Side-chain changes in a minibinder against a Rickettsiaceae PIN domain-containing protein

The target is a PIN domain-containing protein from Rickettsiaceae, or possibly one domain of it.

Target sequence: MQQKNKSLLKSEHILLDTSEVITLLKKETGYKLIEEIIANSSISSVNLSELVSVLVRTNIPMHEIDKIITDIVPTIIPFSKEIAIEAGKLTSFTKQYGLSLGDRACIATGMYHNMIIYTTDKIWAELKIKDANIKLIR

Starting minibinder: MDEEFEKKIEASLKELEEIKDKLDSPEERESLELFINILEFQFRRLKKRGGDLREFYEYEFAQ

This is the structural model for those sequences.
Amino acid sequence: MQQKNKSLLKSEHILLDTSEVITLLKKETGYKLIEEIIANSSISSVNLSELVSVLVRTNIPMHEIDKIITDIVPTIIPFSKEIAIEAGKLTSFTKQYGLSLGDRACIATGMYHNMIIYTTDKIWAELKIKDANIKLIR
Amino acid sequence: MDEEFEKKIEASLKELEEIKDKLDSPEERESLELFINILEFQFRRLKKRGGDLREFYEYEFAQ
Repeated sequence: MQQKNKSLLKSEHILLDTSEVITLLKKETGYKLIEEIIANSSISSVNLSELVSVLVRTNIPMHEIDKIITDIVPTIIPFSKEIAIEAGKLTSFTKQYGLSLGDRACIATGMYHNMIIYTTDKIWAELKIKDANIKLIR
Repeated sequence: MDEEFEKKIEASLKELEEIKDKLDSPEERESLELFINILEFQFRRLKKRGGDLREFYEYEFAQ
């Protein structure tokens, strides 16, 4: 019973990519749903790097970026060798749709850890990638 | 006591909004708007989890 409950909790873990965090911070359409779920969500360390880059380019001071990482994005999943290989395998499946390394890293992370991948990109929801649980934020 | 700092934070955020609305540079307005949004989200999260509003106010506004 306890092991089954722990497994269910893992399968309910939510994975976001960089664009969802940015949607929240900019108050773009759909941000209120993201705000509700982000406290119990994760991002790939690759997507963290992308987020930091965006914040640096918009002149957010580094001490505030550190607070955003701590307060808004509570769980960061490392980009391991195993996940990197899975991200690489996605290349031929996704190349015609223009998915970046960060996009493939996010999807591979969700596949590897059996997470629910929330996206605002309809293309991701339509890719029908085996073992990827992708849901569209509307 | 927490009510005191909640009101101080709200007042400080309103002051930042007024400063933002008076900025001439679109880039500066966008940066300040993002900064305000970040502070608002941090504030709402802190209230929800029962966090230390005095510490937040002193760190962000009373320097």

Every structure and every effect on binding described here comes from computation, not from measurement.

1. The first trial makes Q42I and R45Q in the binder's second helix, and the result ranks better than the start. The starting design has no reliably predicted placement on the target. Now I42 rests against target D71, while Q45 only grazes target E35. A branched nonpolar side chain may seat the helix better than glutamine does, but the two changes cannot be judged separately. Both are kept, and this design becomes the reference, the best so far, on which new changes are made.

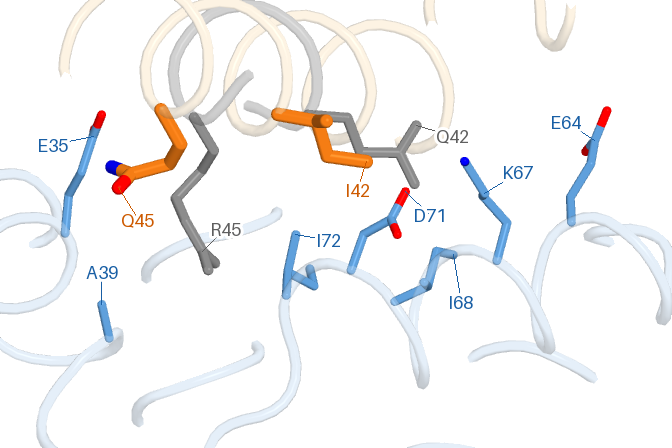
Q42I and R45Q, with old side chains in gray, new ones in orange, and target residues including E35, D71 and I72 in blue. These views use one predicted model apiece and draw its polar contacts as dashes; the text counts only contacts that most of the models share.

2. With N37H and R44L, predicted affinity is far lower. In the reference, binder N37 hydrogen-bonds to the backbone of target L25 and lies against target K27. Binder R44 forms a salt bridge with target E35, although it also sits near the like charge of K27. Leucine cannot make that bridge, and histidine may not fit the backbone bond. The variant has no dependable pose and is dropped.

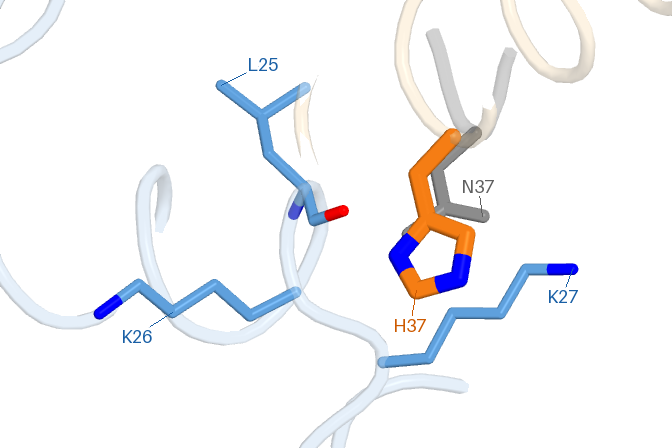
N37H beside target L25, K26 and K27.

3. Pairing L34A with N37H ranks far worse than the reference. Binder L34 normally nestles against target L25 and I60, a nonpolar patch that alanine is probably too short to cover. With the hydrogen-bonding N37 replaced as well, the binder cannot be placed with confidence, and either loss could be responsible. Neither change is kept.

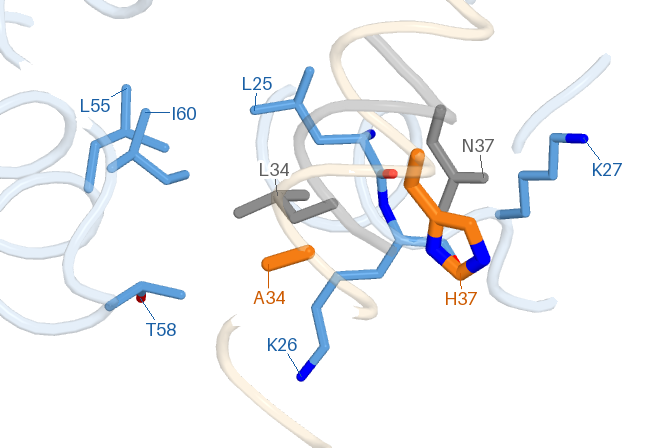
L34A and N37H among target residues including L25, K27 and I60.

4. The predicted effect of E40Y with R44E is strongly negative. The reference has two complementary charge pairs here, binder E40 with target K27 and binder R44 with target E35. Tyrosine removes the charge from the first, and glutamate would put like charges together at the second. That plausibly explains why no clear binding mode remains. The reference stands.

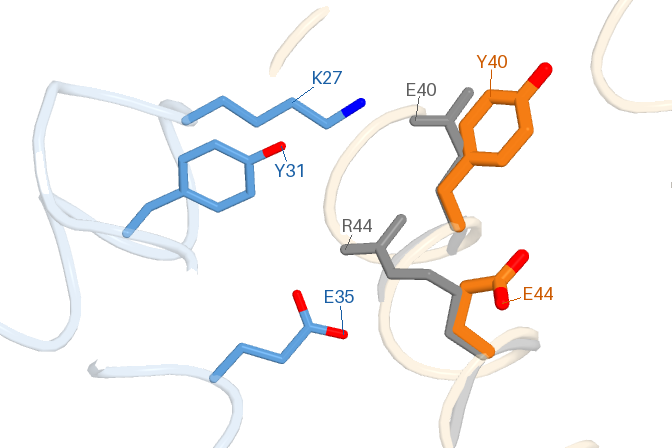
E40Y and R44E laid onto the reference pose, near target K27, Y31 and E35.

5. N37M and R44I together are predicted to weaken binding greatly. Methionine has no side-chain donor for the backbone of target L25, and isoleucine has no charge to offer target E35. The pose becomes uncertain and the pair is discarded. As in trial 2, the likely lesson is that extra nonpolar surface does not replace specific polar contacts.

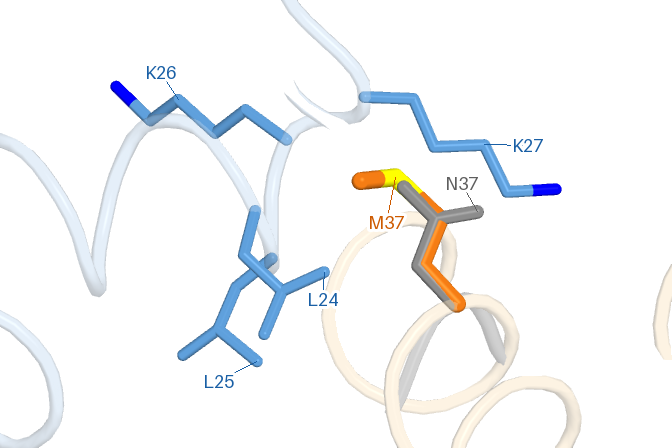
N37M superimposed on the reference pose, with target L24 through K27.

6. The design carrying F35Y and Q45E ranks much lower and is set aside. In the reference, binder F35 leans on target E64, and Q45 lies at the fringe of target E35. A glutamate at 45 might be repelled by E35, and the added hydroxyl at 35 needs room and a partner. Without a trustworthy pose for the variant, both ideas remain conjecture.

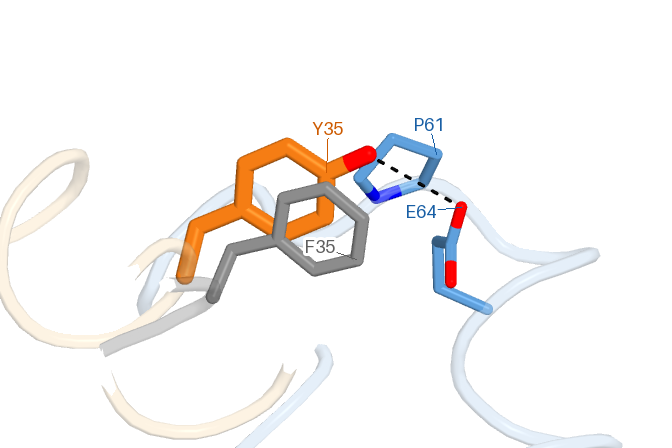
F35Y next to target P61 and E64.

7. L39I and Y59F leave predicted affinity about the same. Binder L39 has no consistent contact, and isoleucine there merely brushes target E64. In the third helix, binder Y59 lies against target K67, and phenylalanine keeps that contact while adding target H63. The hydroxyl seems dispensable in this setting, but with no clear gain the reference is unchanged.

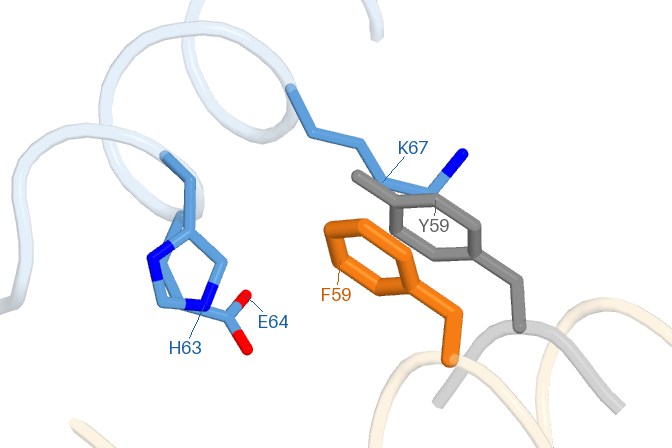
Y59F with target H63, E64 and K67.

8. Combining L34M with F35Y has a negative predicted effect. Methionine keeps target L25 and reaches K26, V54 and T58, but gives up I60. Tyrosine touches target I60 and hydrogen-bonds to target E64. Meanwhile, binder S31 loses its hydrogen bond to the backbone of target T58. The new contacts apparently do not repay the ones they displace, and the reference stays.

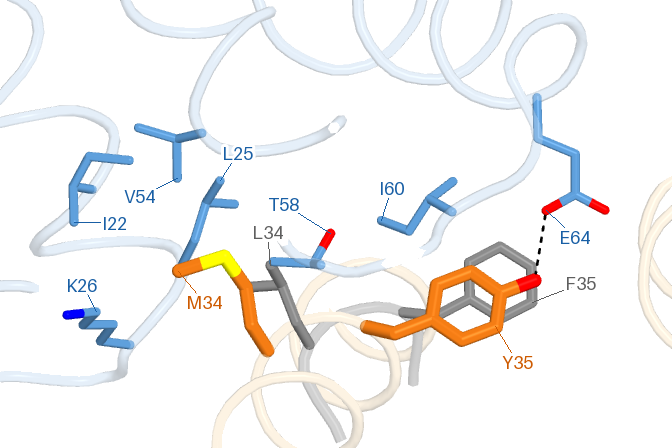
L34M and F35Y amid target residues including L25, V54, T58, I60 and E64.

9. After I38L and F41Y, the design ranks far lower. Both positions belong to the nonpolar center of the interface: binder I38 meets target L25 and I68, and binder F41 fits among target L24, E35, I38 and I72. Leucine moves a branch point, and tyrosine brings a hydroxyl into mostly greasy surroundings. That such modest changes leave no convincing pose suggests a close fit at one or both sites. Neither is retained.

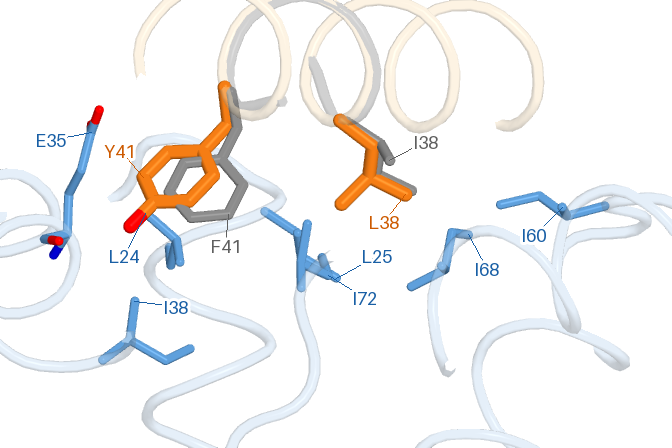
I38L and F41Y overlaid on the reference pose, with target residues including L24, L25, I38, I68 and I72.

10. Predicted affinity is lower with L34M and E60L. Methionine trades target L25 and I60 for K26 and T58. Binder E60 only skims target K67, and leucine in its place finds no lasting partner. The binder shifts, and its F35 comes away from target E64. Both methionine variants lose the contact from 34 to target I60, which suggests that leucine's shape suits this patch better. The changes are dropped.

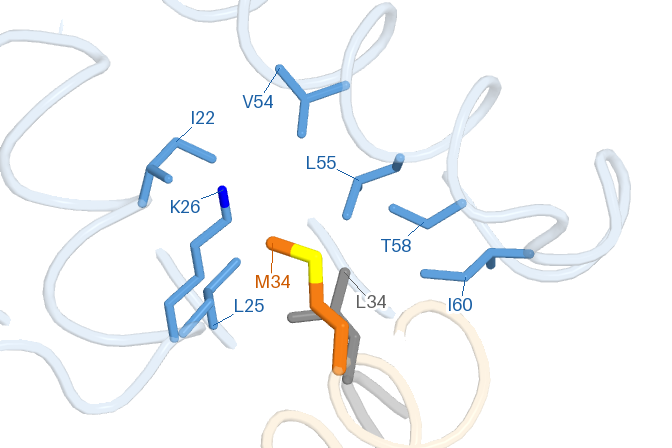
L34M near target residues including L25, K26, T58 and I60.

11. L34A plus E60D is predicted to weaken binding sharply, so the reference holds. No reliable complex emerges. Since binder E60 hardly engages target K67, the likelier cause is the loss of leucine's packing against target L25 and I60. This agrees with trial 3, although alanine is not tested alone in either.

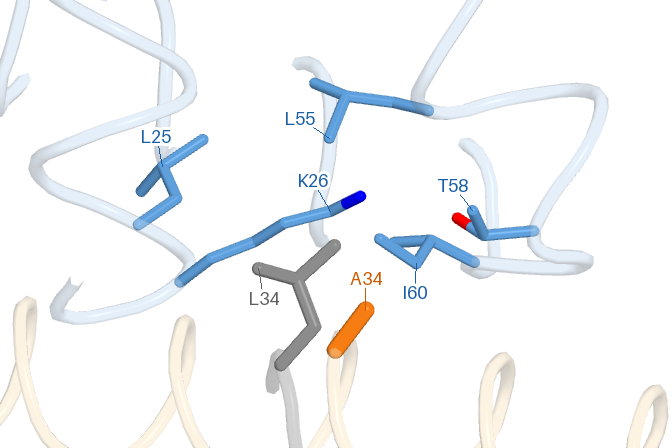
L34A facing target L25, K26, L55, T58 and I60.

12. The pair E40H and Y59F ranks much worse and is not carried forward. Histidine cannot supply the negative charge that binder E40 presents to target K27, and the binder's placement becomes doubtful. Because F59 preserves the contact with target K67 in trial 7, at no evident cost, suspicion falls mainly on the broken salt bridge.

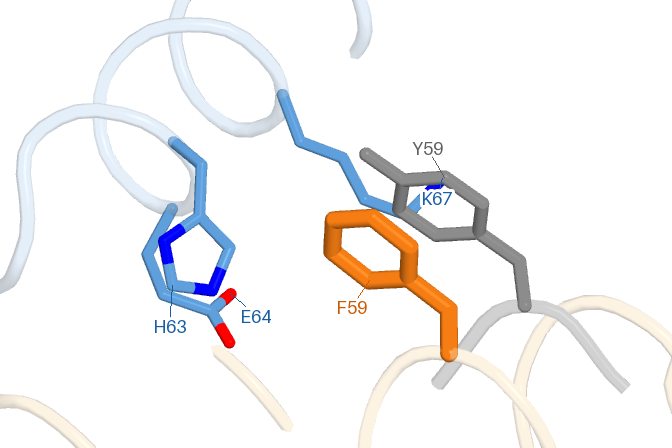
Y59F alongside target H63, E64 and K67.

13. For F35K with I38K, the predicted effect is large and negative. The ring at binder position 35 lies on target E64, and the isoleucine at 38 covers target L25 and I68. A lysine might in principle pair with E64, but burying a charge against two nonpolar residues is probably costly. The variant has no well-defined pose and is discarded.

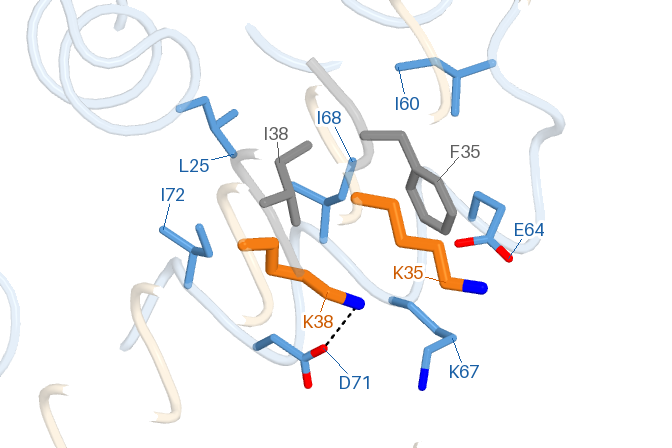
F35K and I38K with target residues including L25, I60, E64 and I68.

14. F41L and E60K rank about level with the reference. Leucine holds on to target L24, E35 and I72 but no longer reaches target I38, while lysine forms a salt bridge with target E64. A small loss may offset a small gain, or both changes may be neutral. Binder position 41 seems to accept a smaller nonpolar side chain, at least in this pairing. The reference is kept.

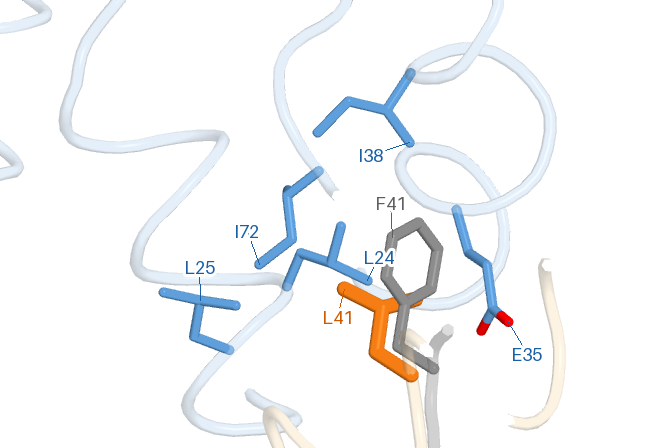
F41L among target L24, L25, E35, I38 and I72.

15. With D24T and E60Y, predicted affinity is higher. Binder position 24 lies in a loop and has no persistent target contact before or after. At 60, a glutamate that barely reaches target K67 gives way to a tyrosine that rests on target I68 and hydrogen-bonds to target D71. Binder F35 also moves from target E64 to I68. Tyrosine is the probable contributor, since its ring and hydroxyl suit a surface that is part nonpolar and part acidic, but an indirect effect of T24 is possible. Both changes enter the reference.

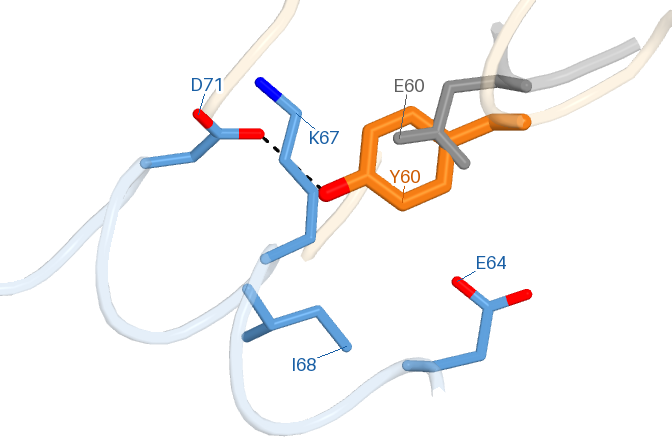
E60Y beside target E64, K67, I68 and D71.

16. Against this new reference, I42Q with Y59F ranks lower. Binder I42 touches target D71 and I72, whereas glutamine hydrogen-bonds to D71 and loses I72. Binder F59 spreads over target H63, E64 and K67, and Y60 gains contact with E64. However, Y60 loses its own bond to D71, binder S31 loses its bond to target T58, and binder F35 leaves target I68. Glutamine may compete with Y60 for D71 while removing useful nonpolar packing, a reading consistent with trial 1. The pair is not adopted.

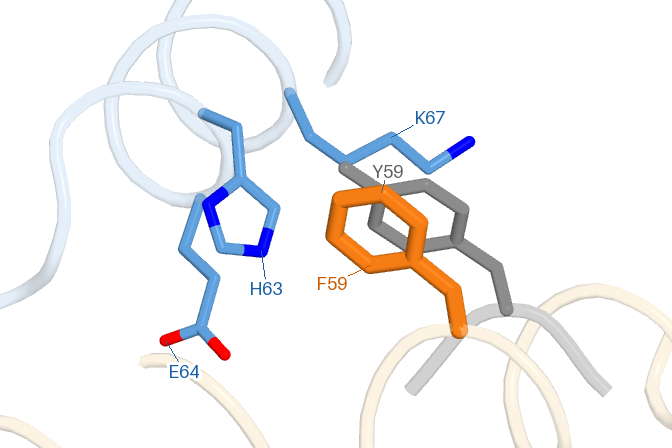
Y59F and the nearby target residues H63, E64 and K67.

17. F35H and Y59F are predicted to strengthen binding greatly. Histidine gives up phenylalanine's contact with target I68, settles against target I60 and P61, and hydrogen-bonds to target E64. Binder F59 keeps target K67 and adds E64. Elsewhere, binder I38 gains target I60, and binder Y60 gains target E64. Since Y59F brings no improvement in its other pairings, histidine is the likelier source, though the two may cooperate. A bond to E64 is probably not the whole explanation, because Y35 makes one in trial 8; the smaller ring may also let neighboring side chains pack closer. Both changes are kept.

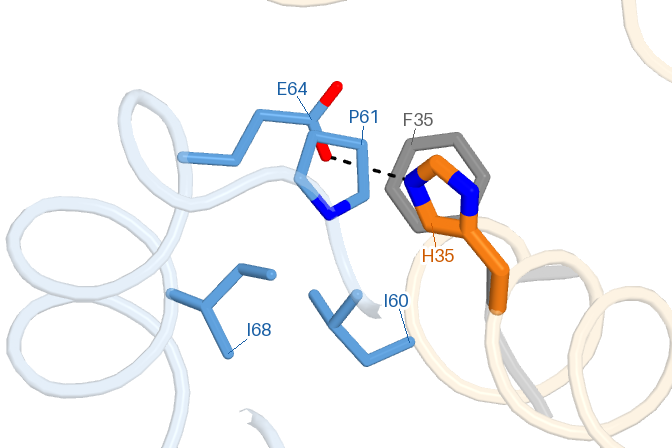
F35H with target I60, P61, E64 and I68.

The best design overall comes from trial 17 and ranks far better than the start. It carries D24T, F35H, Q42I, R45Q, Y59F and E60Y, and its interface is predicted with confidence.

Final sequence: MDEEFEKKIEASLKELEEIKDKLTSPEERESLELHINILEFIFRQLKKRGGDLREFYEFYFAQ

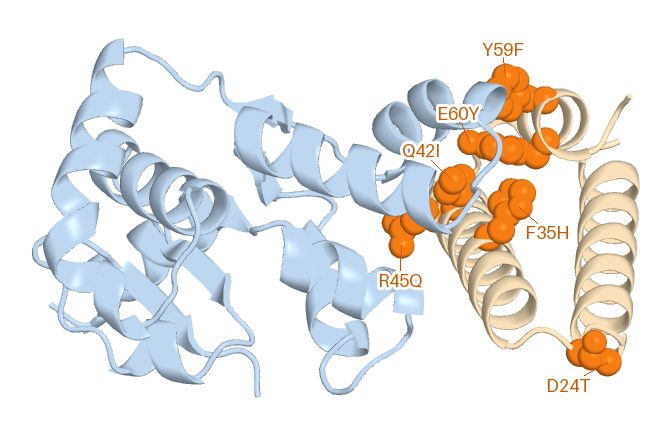
The whole final complex, with the target in pale blue, the binder in pale orange, and side chains that differ from the start as orange spheres.

The predictions favor a binder whose second helix lays a nonpolar stripe, made of L34, I38, F41 and I42, across target L24, L25, I60, I68 and I72. Leucine is preferred at 34 and isoleucine at 38 and 42, while 41 appears to accept leucine as well as phenylalanine. Because every trial pairs two changes, these preferences for single positions are inferences.

Around that stripe, the predictions favor matched polar partners. Binder E40 and R44 pair with target K27 and E35, binder N37 bonds to the backbone of target L25, and a compact histidine at 35 combines packing with a bond to target E64. Binder E30 also pairs with target K26, and S31 bonds to the backbone of target T58, though neither is varied. On the third helix, the favored side chains are aromatic: F59 lies along target E64 and K67, and Y60 reaches target I68 and D71.

The changes to avoid are those found in designs with lower predicted affinity: alanine or methionine at binder position 34, tyrosine or lysine at 35, a charge at 38, leucine at 38 together with tyrosine at 41, glutamine at 42, and possibly glutamate at 45. Above all, the predictions favor keeping the binder's asparagine at 37, negative charge at 40 and positive charge at 44, since every variant that replaces one of them ranks far worse.